The target was a CpXC domain-containing protein from Eubacteriales.

Target sequence: MCKNCGQIHFYDRFRSTLQYSHEISKIRGLVDCGDMVVESGTIPLEEVRGEIRGYFRHEVRCTICGQRFAVWLDTSDGSGGLSPLN

Starting antibody Fv, numbered sequentially along each chain: VH: EVQLVESGGNLVQPGGSLRLSCEVSGFTLDDYSMSWVRQAPGQGLEWLSIIVGEFITHYAESVKDRFTISRPDSKNTLYLQMNSLRAEDTGTYFCARYDDSGNPYISVWGQGTTVTVSS VL: DIQMTQSPSSLSASVGDRVTITCQASQDIGTSLNWYQQKPGKAPKLLIYGASNLQTGVSSKFSGSGSGTHFTLTISSLQPEDIATYYCQQDGELPLSFGGGTKVEIK

This is the structural model for those sequences.
């Protein structure tokens, strides 16, 4: 993985909405600077703001090495994670 | 060296407003989640709010819709805007930084600034 | 929302005593629990994170244990510099919450 991707941690499950919030904010920063691109999402990434409630899933791709990731959270049952995609 | 320095605490009347500042040094503010935590005189700690990245914010119910956490771009300063102040908002207000190593927990505290809401 | 019940609210012990403080969560929080020390007139200081992990630079006289809903902080040998109020805090669910605190004094 490239230097930008190497800072992305994988999770089978987030410990909390706070942990999700940390990771999605890192991804947002990388998208904003052009180092990642959003390939799909339940809402536009820029609308993940304010209080985090509901279900979110985003698939993103690193523009440097092409590695893809899925990041998701469901606040109703605490499920979620961050994982590489093929 | 990591430092958090709160300021802006003052005496205000009920219904008034106040803005607290937390100036940081030794780290890049936008890379870390930050909270405000308060402590009434002789009482325990009460978490008030968190900001994660630029846009994600959460509030304790006791201050929701009255307090706003923010950190404008290009500044090393975290703010807490407090409106519609009540006597029960009296206390010492701490700025707090989370460790961002994948396990968010408060690792650094400021020394606090004192707010008194009194008629 | 998760309520944290801390006990005892205060205690007084002799120098050298082993001191145990407990914290109860209103629902299962796994190991998402932290312990802080606050000396009189000072800011809180992190002791233990993730229920049992000692923060860098904190004395090994402090130890934490527990998971789920029941947690303990232990001070193996109480000394005058340990006079403080100790707080547990959960980070398993927003809003975050603190226990009510345990004031520790020396007889």
């Amino acid at each position: 993985m490239c230097k930008n991707c190497g800072q992305i941690h994988f999770y089978d499950r987030f410990r909390s909405t706070l942990q999700y919030s940390h990771e999605i904010s890192k991804i947002r920063g990388l998208v904003d600077c052009g180092d990642m691109v959003v390939e799909s999402g339940t809402i536009p990434l820029e609308e993940v703001r304010g209080e985090i409630r509901g279900y979110f899933r985003h698939e993103v791709r690193c523009t440097i090495c092409g590695q893809r990731f899925a990041v998701w959270l469901d606040t109703s049952d605490g499920s979620g994670g961050l994982s590489p995609l093929n | 060296e990591v430092q958090l320095v709160e300021s802006g605490g003052n005496l205000v009347q009920p219904g008034g407003s106040l803005r607290l500042s937390c100036e940081v040094s030794g780290f890049t503010l936008d890379d870390y989640s930050m909270s405000w935590v308060r402590q009434a005189p002789g009482q325990g700690l009460e978490w008030l709010s968190i900001i994660v990245g630029e846009f994600i914010t959460h509030y304790a119910e006791s201050v929701k819709d009255r307090f706003t956490i923010s950190r404008p771009d290009s500044k090393n300063t975290l703010y807490l805007q407090m409106n519609s102040l009540r006597a029960e908002d009296t206390g010492t207000y701490f700025c707090a930084r989370y460790d961002d190593s994948g396990n968010p927990y408060i690792s650094v505290w400021g020394q606090g600034t004192t707010v008194t809401v009194s008629s | 929302d998760i309520q944290m019940t801390q006990s005892p609210s205060s205690l007084s012990a002799s120098v050298g005593d082993r001191v145990t403080i407990t914290c109860q969560a209103s629902q299962d929080i796994g190991t998402s629990l932290n312990w802080y020390q606050q000396k009189p007139g000072k800011a809180p200081k992190l002791l233990i994170y993730g229920a049992s992990n000692l923060q860098t630079g904190v004395s090994s006289k402090f130890s934490g244990s527990g998971s789920g809903t029941h947690f303990t902080l232990t001070i193996s040998s109480l000394q005058p510099e340990d006079i403080a109020t100790y707080y547990c805090q959960q980070d398993g669910e927003l809003p975050l919450s603190f226990g009510g605190g345990t004031k520790v004094e020396i007889k």

Every structure and binding outcome below was predicted by computation, not measured.

## Variant 1

Our calculations indicated that heavy-chain G53T with light-chain S32W strongly disfavored complex formation. G53 had grazed target S25, and S32 had hydrogen-bonded to target R15. Afterward, the antibody could not be placed reliably. Either larger side chain may have crowded the interface, and the starting sequence remained the working design.

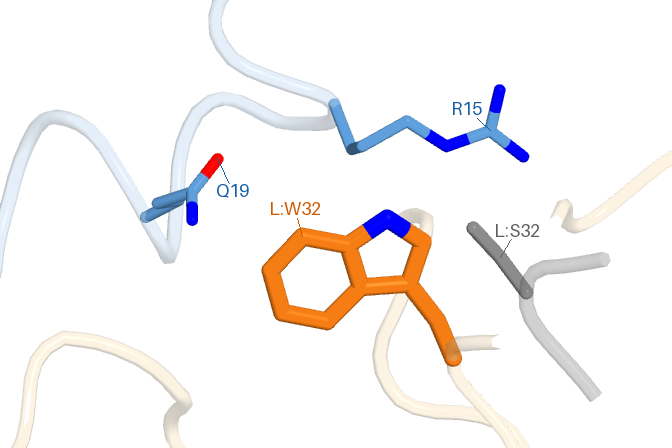
Light-chain S32W near target R15 and Q19, with the old side chain gray, the new one orange and target residues blue. Each close-up shows one of several predicted models, with close polar atoms joined by dashes; the discussion ignores those that don't recur across predictions.

## Variant 2

The binder bearing heavy-chain H58L, D100L, G102L and N103Q was predicted to engage the target far less tightly than the working design. L58 lay against target G50 and E51 but lost histidine's contact with I52, while L100 gave up the hydrogen bond to target H22. New packing by L102 on target Y11 and Q103 on target R15 apparently did not compensate.

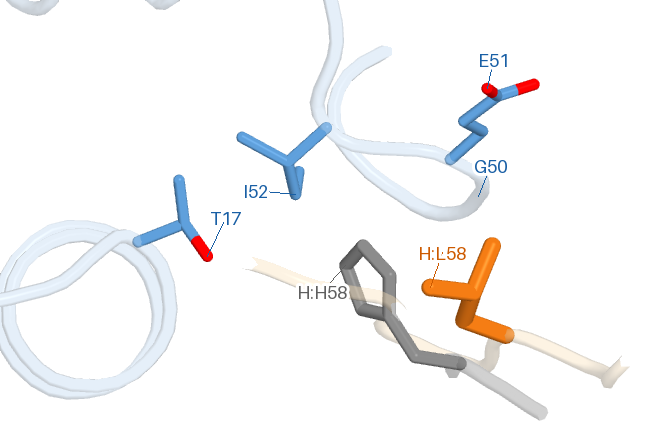
Heavy-chain H58L beside target T17, G50, E51 and I52.

## Variant 3

The binder was changed by heavy-chain F55M and T57Y, and predicted binding was impaired. Both positions kept their backbone hydrogen bonds, and Y57 added packing against target G50. M55, however, reached only target R49, where phenylalanine had also met R28. A flat ring may suit these arginines better than a flexible chain.

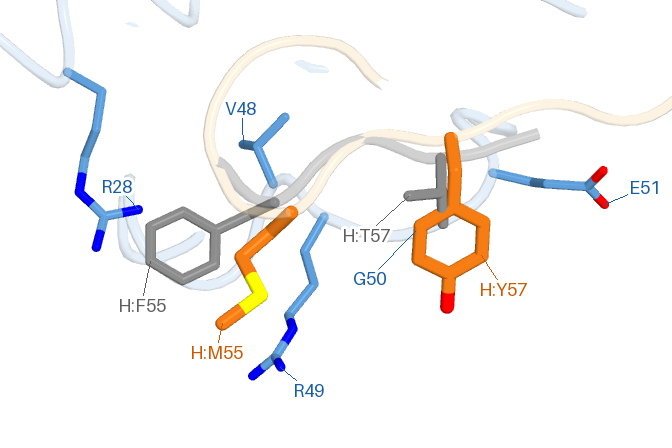
Heavy-chain F55M and T57Y with target R28, R49, G50 and E51.

## Variant 4

Against the working design, heavy-chain D100G and G102A were predicted to leave binding about unchanged, and were not kept. G100 lost the hydrogen bond to target H22. A102 retained the backbone bond to target Q19, added one to Y11 and touched H9, so gains and losses may have balanced.

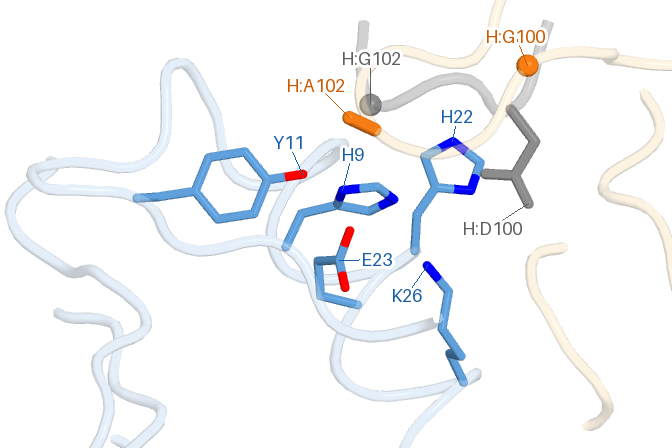
Heavy-chain G102A and D100G near target H9, Y11 and H22.

## Variant 5

With light-chain G92Y and E93I installed, the antibody was modeled as a superior binder and became the working design. G92 had only skimmed target R15 and S16. Y92 rested against target R15, hydrogen-bonded to R13 and the D77 backbone, and paired its own backbone with that of T17. I93 merely brushed target T17, where glutamate had made no lasting contact. Tyrosine, offering both a ring and a hydroxyl, made the richer contacts, but neither substitution was tested alone.

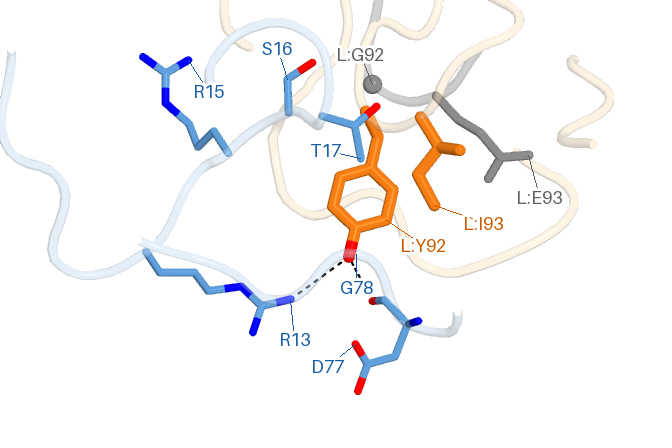
Light-chain G92Y and E93I among target R13, R15, T17 and D77.

## Variant 6

In terms of predicted binding, heavy-chain V52Y with I56S was a large step backward. V52 had nestled against target S21 and H22, and I56 against target S21 and I52. No dependable arrangement of the complex emerged. Tyrosine may have been too bulky beside the helix, or serine too small and polar to replace isoleucine.

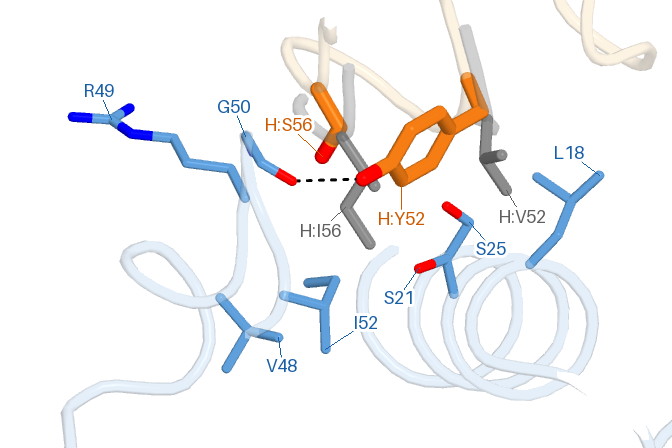
Heavy-chain V52Y and I56S near target L18, S21, S25 and I52.

## Variant 7

Calculations indicated that heavy-chain V52T, Y59T and G102D with light-chain S32R greatly disfavored binding. V52 had contacted target S21 and H22, while the other positions had made backbone-mediated hydrogen bonds with target E51, Q19 and R15, respectively. The variant's placement was too uncertain for contacts to identify a cause.

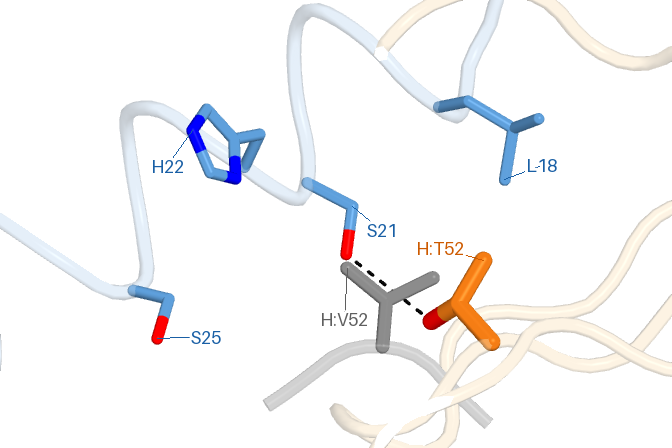
Heavy-chain V52T beside target L18, S21, H22 and S25.

## Variant 8

The binder bearing heavy-chain S33P and S101E was predicted to hold the target more tightly, and both substitutions were carried forward. S33 had scarcely reached target L18, whereas P33 fitted against L18 and H22, plausibly because its compact, nonpolar ring suited that helix face. Position 101 only grazed target H9 before and after. Heavy-chain V52 also regained a backbone hydrogen bond to target S25.

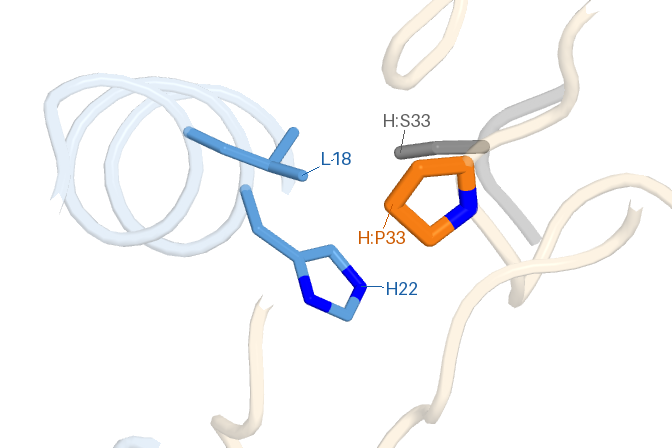
Heavy-chain S33P with target L18 and H22.

## Variant 9

Heavy-chain I56N and light-chain Y92W were introduced, and severe impairment of computed binding followed. N56 lost isoleucine's packing against target S21 and I52. W92 spread across target R15, S16, L73, T75 and G78, but the antibody shifted, and heavy-chain P33 and I50 let go of target L18. The new light-chain contacts apparently could not replace the lost nonpolar packing.

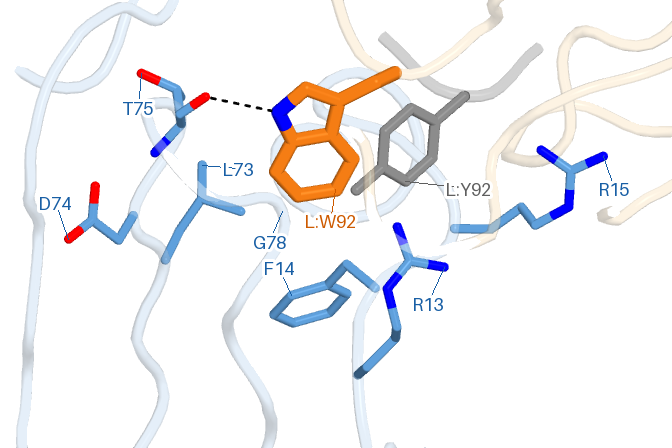
Light-chain Y92W among target R15, L73, T75 and G78.

## Variant 10

Against the working design, heavy-chain Y59K with light-chain Y92W was predicted to give a poorer binder. K59 lost the backbone hydrogen bond to target E51 and, despite its positive charge, formed no salt bridge there. W92 contacted target R15, S16 and G78 but lacked tyrosine's bond to the D77 backbone. Either loss could have mattered.

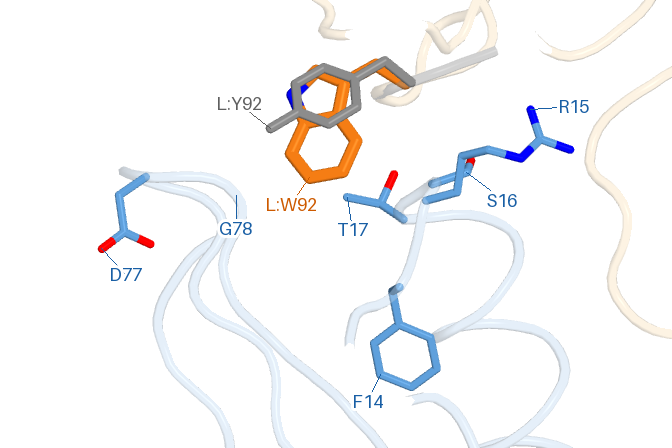
Light-chain Y92W near target R15, S16, D77 and G78.

## Variant 11

With heavy-chain D31W and light-chain I93V installed, the antibody was expected to be an inferior binder. W31 kept the backbone bond to target H22 and added packing against S25 and K26. The shorter V93 lost contact with target T17, and neighboring light-chain Y92 lost its backbone pairing with that residue. Hydrogen bonds to target R15 and E51 also disappeared, and these losses perhaps outweighed the added surface.

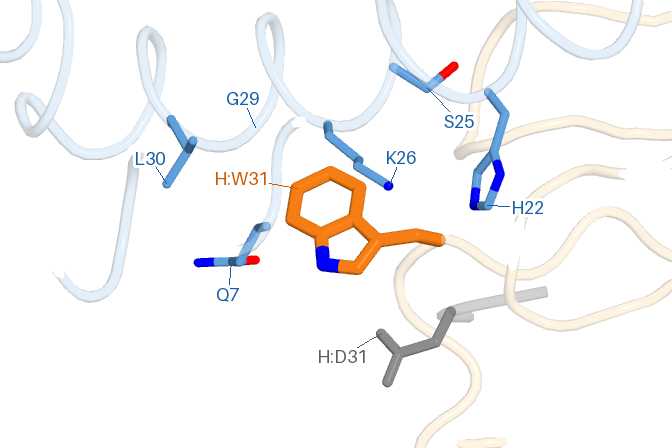
Heavy-chain D31W beside target H22, S25 and K26.

## Variant 12

In terms of modeled binding, heavy-chain V52T with D100N was neither a clear gain nor a loss, and was not adopted. Threonine, shaped much like valine, preserved the packing against target S21 and H22 and added hydrogen bonds to S25 and the S21 backbone. N100, like aspartate, hardly met target H9 and H22. The new bonds may only have repaid the cost of burying a hydroxyl.

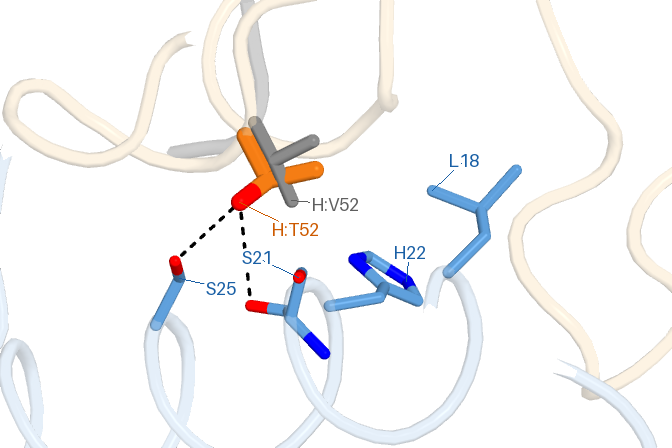
Heavy-chain V52T with target L18, S21, H22 and S25.

## Variant 13

Our calculations indicated that heavy-chain F55Y and H58Y strongly disfavored the complex. Y55 kept phenylalanine's contacts with target R28, R49 and G50. Y58 still lay against target E51 but exchanged packing on I52 for a hydrogen bond to its backbone. These modest differences did not explain so large a decline.

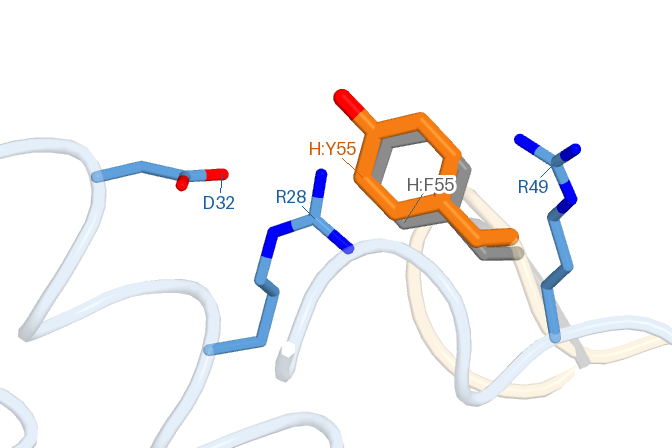
Heavy-chain F55Y near target R28, D32 and R49.

## Variant 14

The binder bearing heavy-chain D30S and D100V with light-chain I29V and S32T was predicted to engage more tightly, and became the working design. D100 had only brushed target H9 and H22. V100 settled against target L18 and H22 and made a backbone bond to Q19, while heavy-chain P33 lost its packing there. T32 preserved serine's bond to the target R15 backbone, and the other two positions made no stable contact before or after. A small, branched nonpolar residue seemed to suit position 100, although its contribution was not isolated.

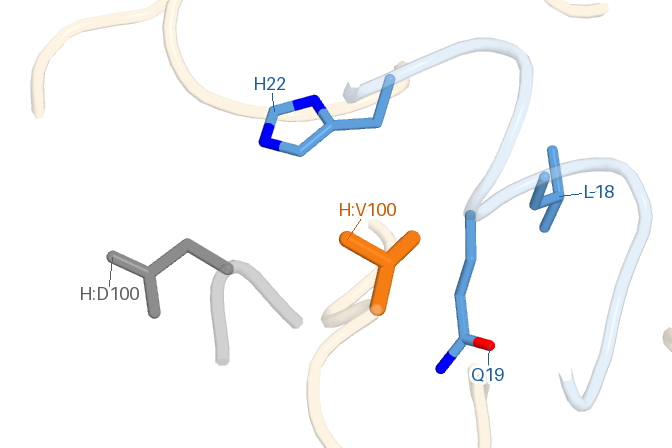
Heavy-chain D100V with target L18, Q19 and H22, the old binder overlaid on the new pose.

## Variant 15

The binder was changed by heavy-chain H58F and V100D with light-chain T32S and Y92G, and predicted binding fell steeply. F58 touched target T17 and I52 but lost histidine's E51 contact and I52 backbone bond. D100 hydrogen-bonded to target H22 but left L18 and brought its negative charge near E23. S32 and G92 barely reached the target, giving up the hydrogen bonds to its R15–T17 stretch and D77. Several losses probably combined.

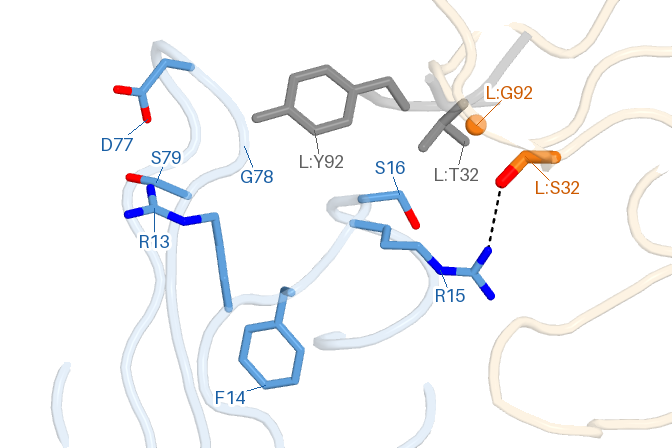
Light-chain Y92G and T32S near target R15, S16, D77 and G78.

## Variant 16

Against the working design, heavy-chain G53S and G102P with light-chain Y92S and L94V were predicted to give a poorer binder. S53 gained a hydrogen bond to target S25, and P102 added a backbone bond to target R15. S92 kept backbone bonds to target S16 and T17 but lost tyrosine's packing, while V94 withdrew from target T17 and L18. The added polar contacts apparently did not offset the smaller light-chain footprint.

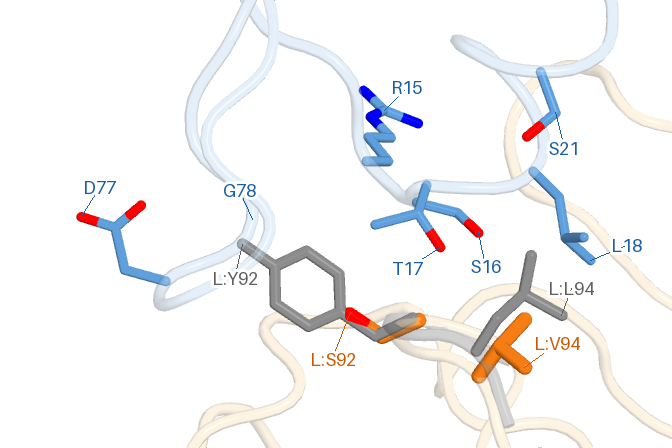
Light-chain Y92S and L94V with target R15, S16, T17, L18 and D77.

## What the predictions favored

Variant 14 was the best design, with far better predicted binding than the start and a confidently modeled interface. It carried heavy-chain D30S, S33P, D100V and S101E, and light-chain I29V, S32T, G92Y and E93I.

Final sequence: VH: EVQLVESGGNLVQPGGSLRLSCEVSGFTLSDYPMSWVRQAPGQGLEWLSIIVGEFITHYAESVKDRFTISRPDSKNTLYLQMNSLRAEDTGTYFCARYDVEGNPYISVWGQGTTVTVSS VL: DIQMTQSPSSLSASVGDRVTITCQASQDVGTTLNWYQQKPGKAPKLLIYGASNLQTGVSSKFSGSGSGTHFTLTISSLQPEDIATYYCQQDYILPLSFGGGTKVEIK

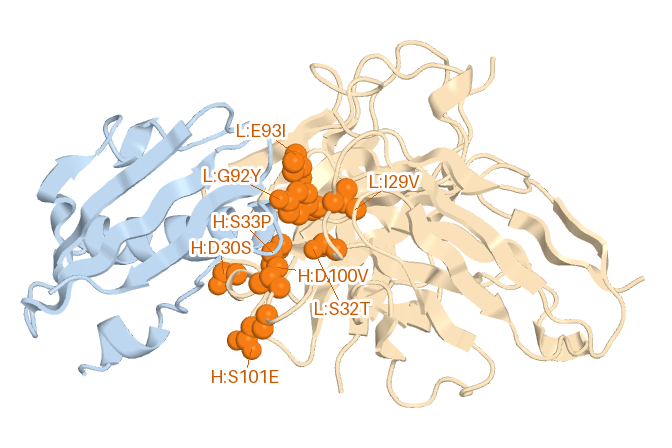
The final complex, with the target pale blue, the binder pale orange and side chains differing from the start as orange spheres.

Because substitutions always came in groups, preferences at single positions remained inferences. Along the target helix around L18, S21 and H22, the predictions favored compact, mostly nonpolar side chains: heavy-chain I50, V52, I56 and V100, with threonine tolerated at 52. Around target R28 and R49–I52, they favored retaining heavy-chain F55 and H58, the backbone bonds of heavy-chain T57 and Y59, and the salt bridge from heavy-chain K64 to target E51.

Against target R15–L18, D77 and G78, they favored tyrosine at light-chain 92, aliphatic I93 and L94 beside it, and a small hydroxyl-bearing residue at light-chain 32. They disfavored variants with bulky residues at heavy-chain 52 or light-chain 32, polar residues at heavy-chain 56, shortened light-chain 93 or 94, or any tested replacement of heavy-chain F55, heavy-chain H58 or light-chain Y92, even another aromatic.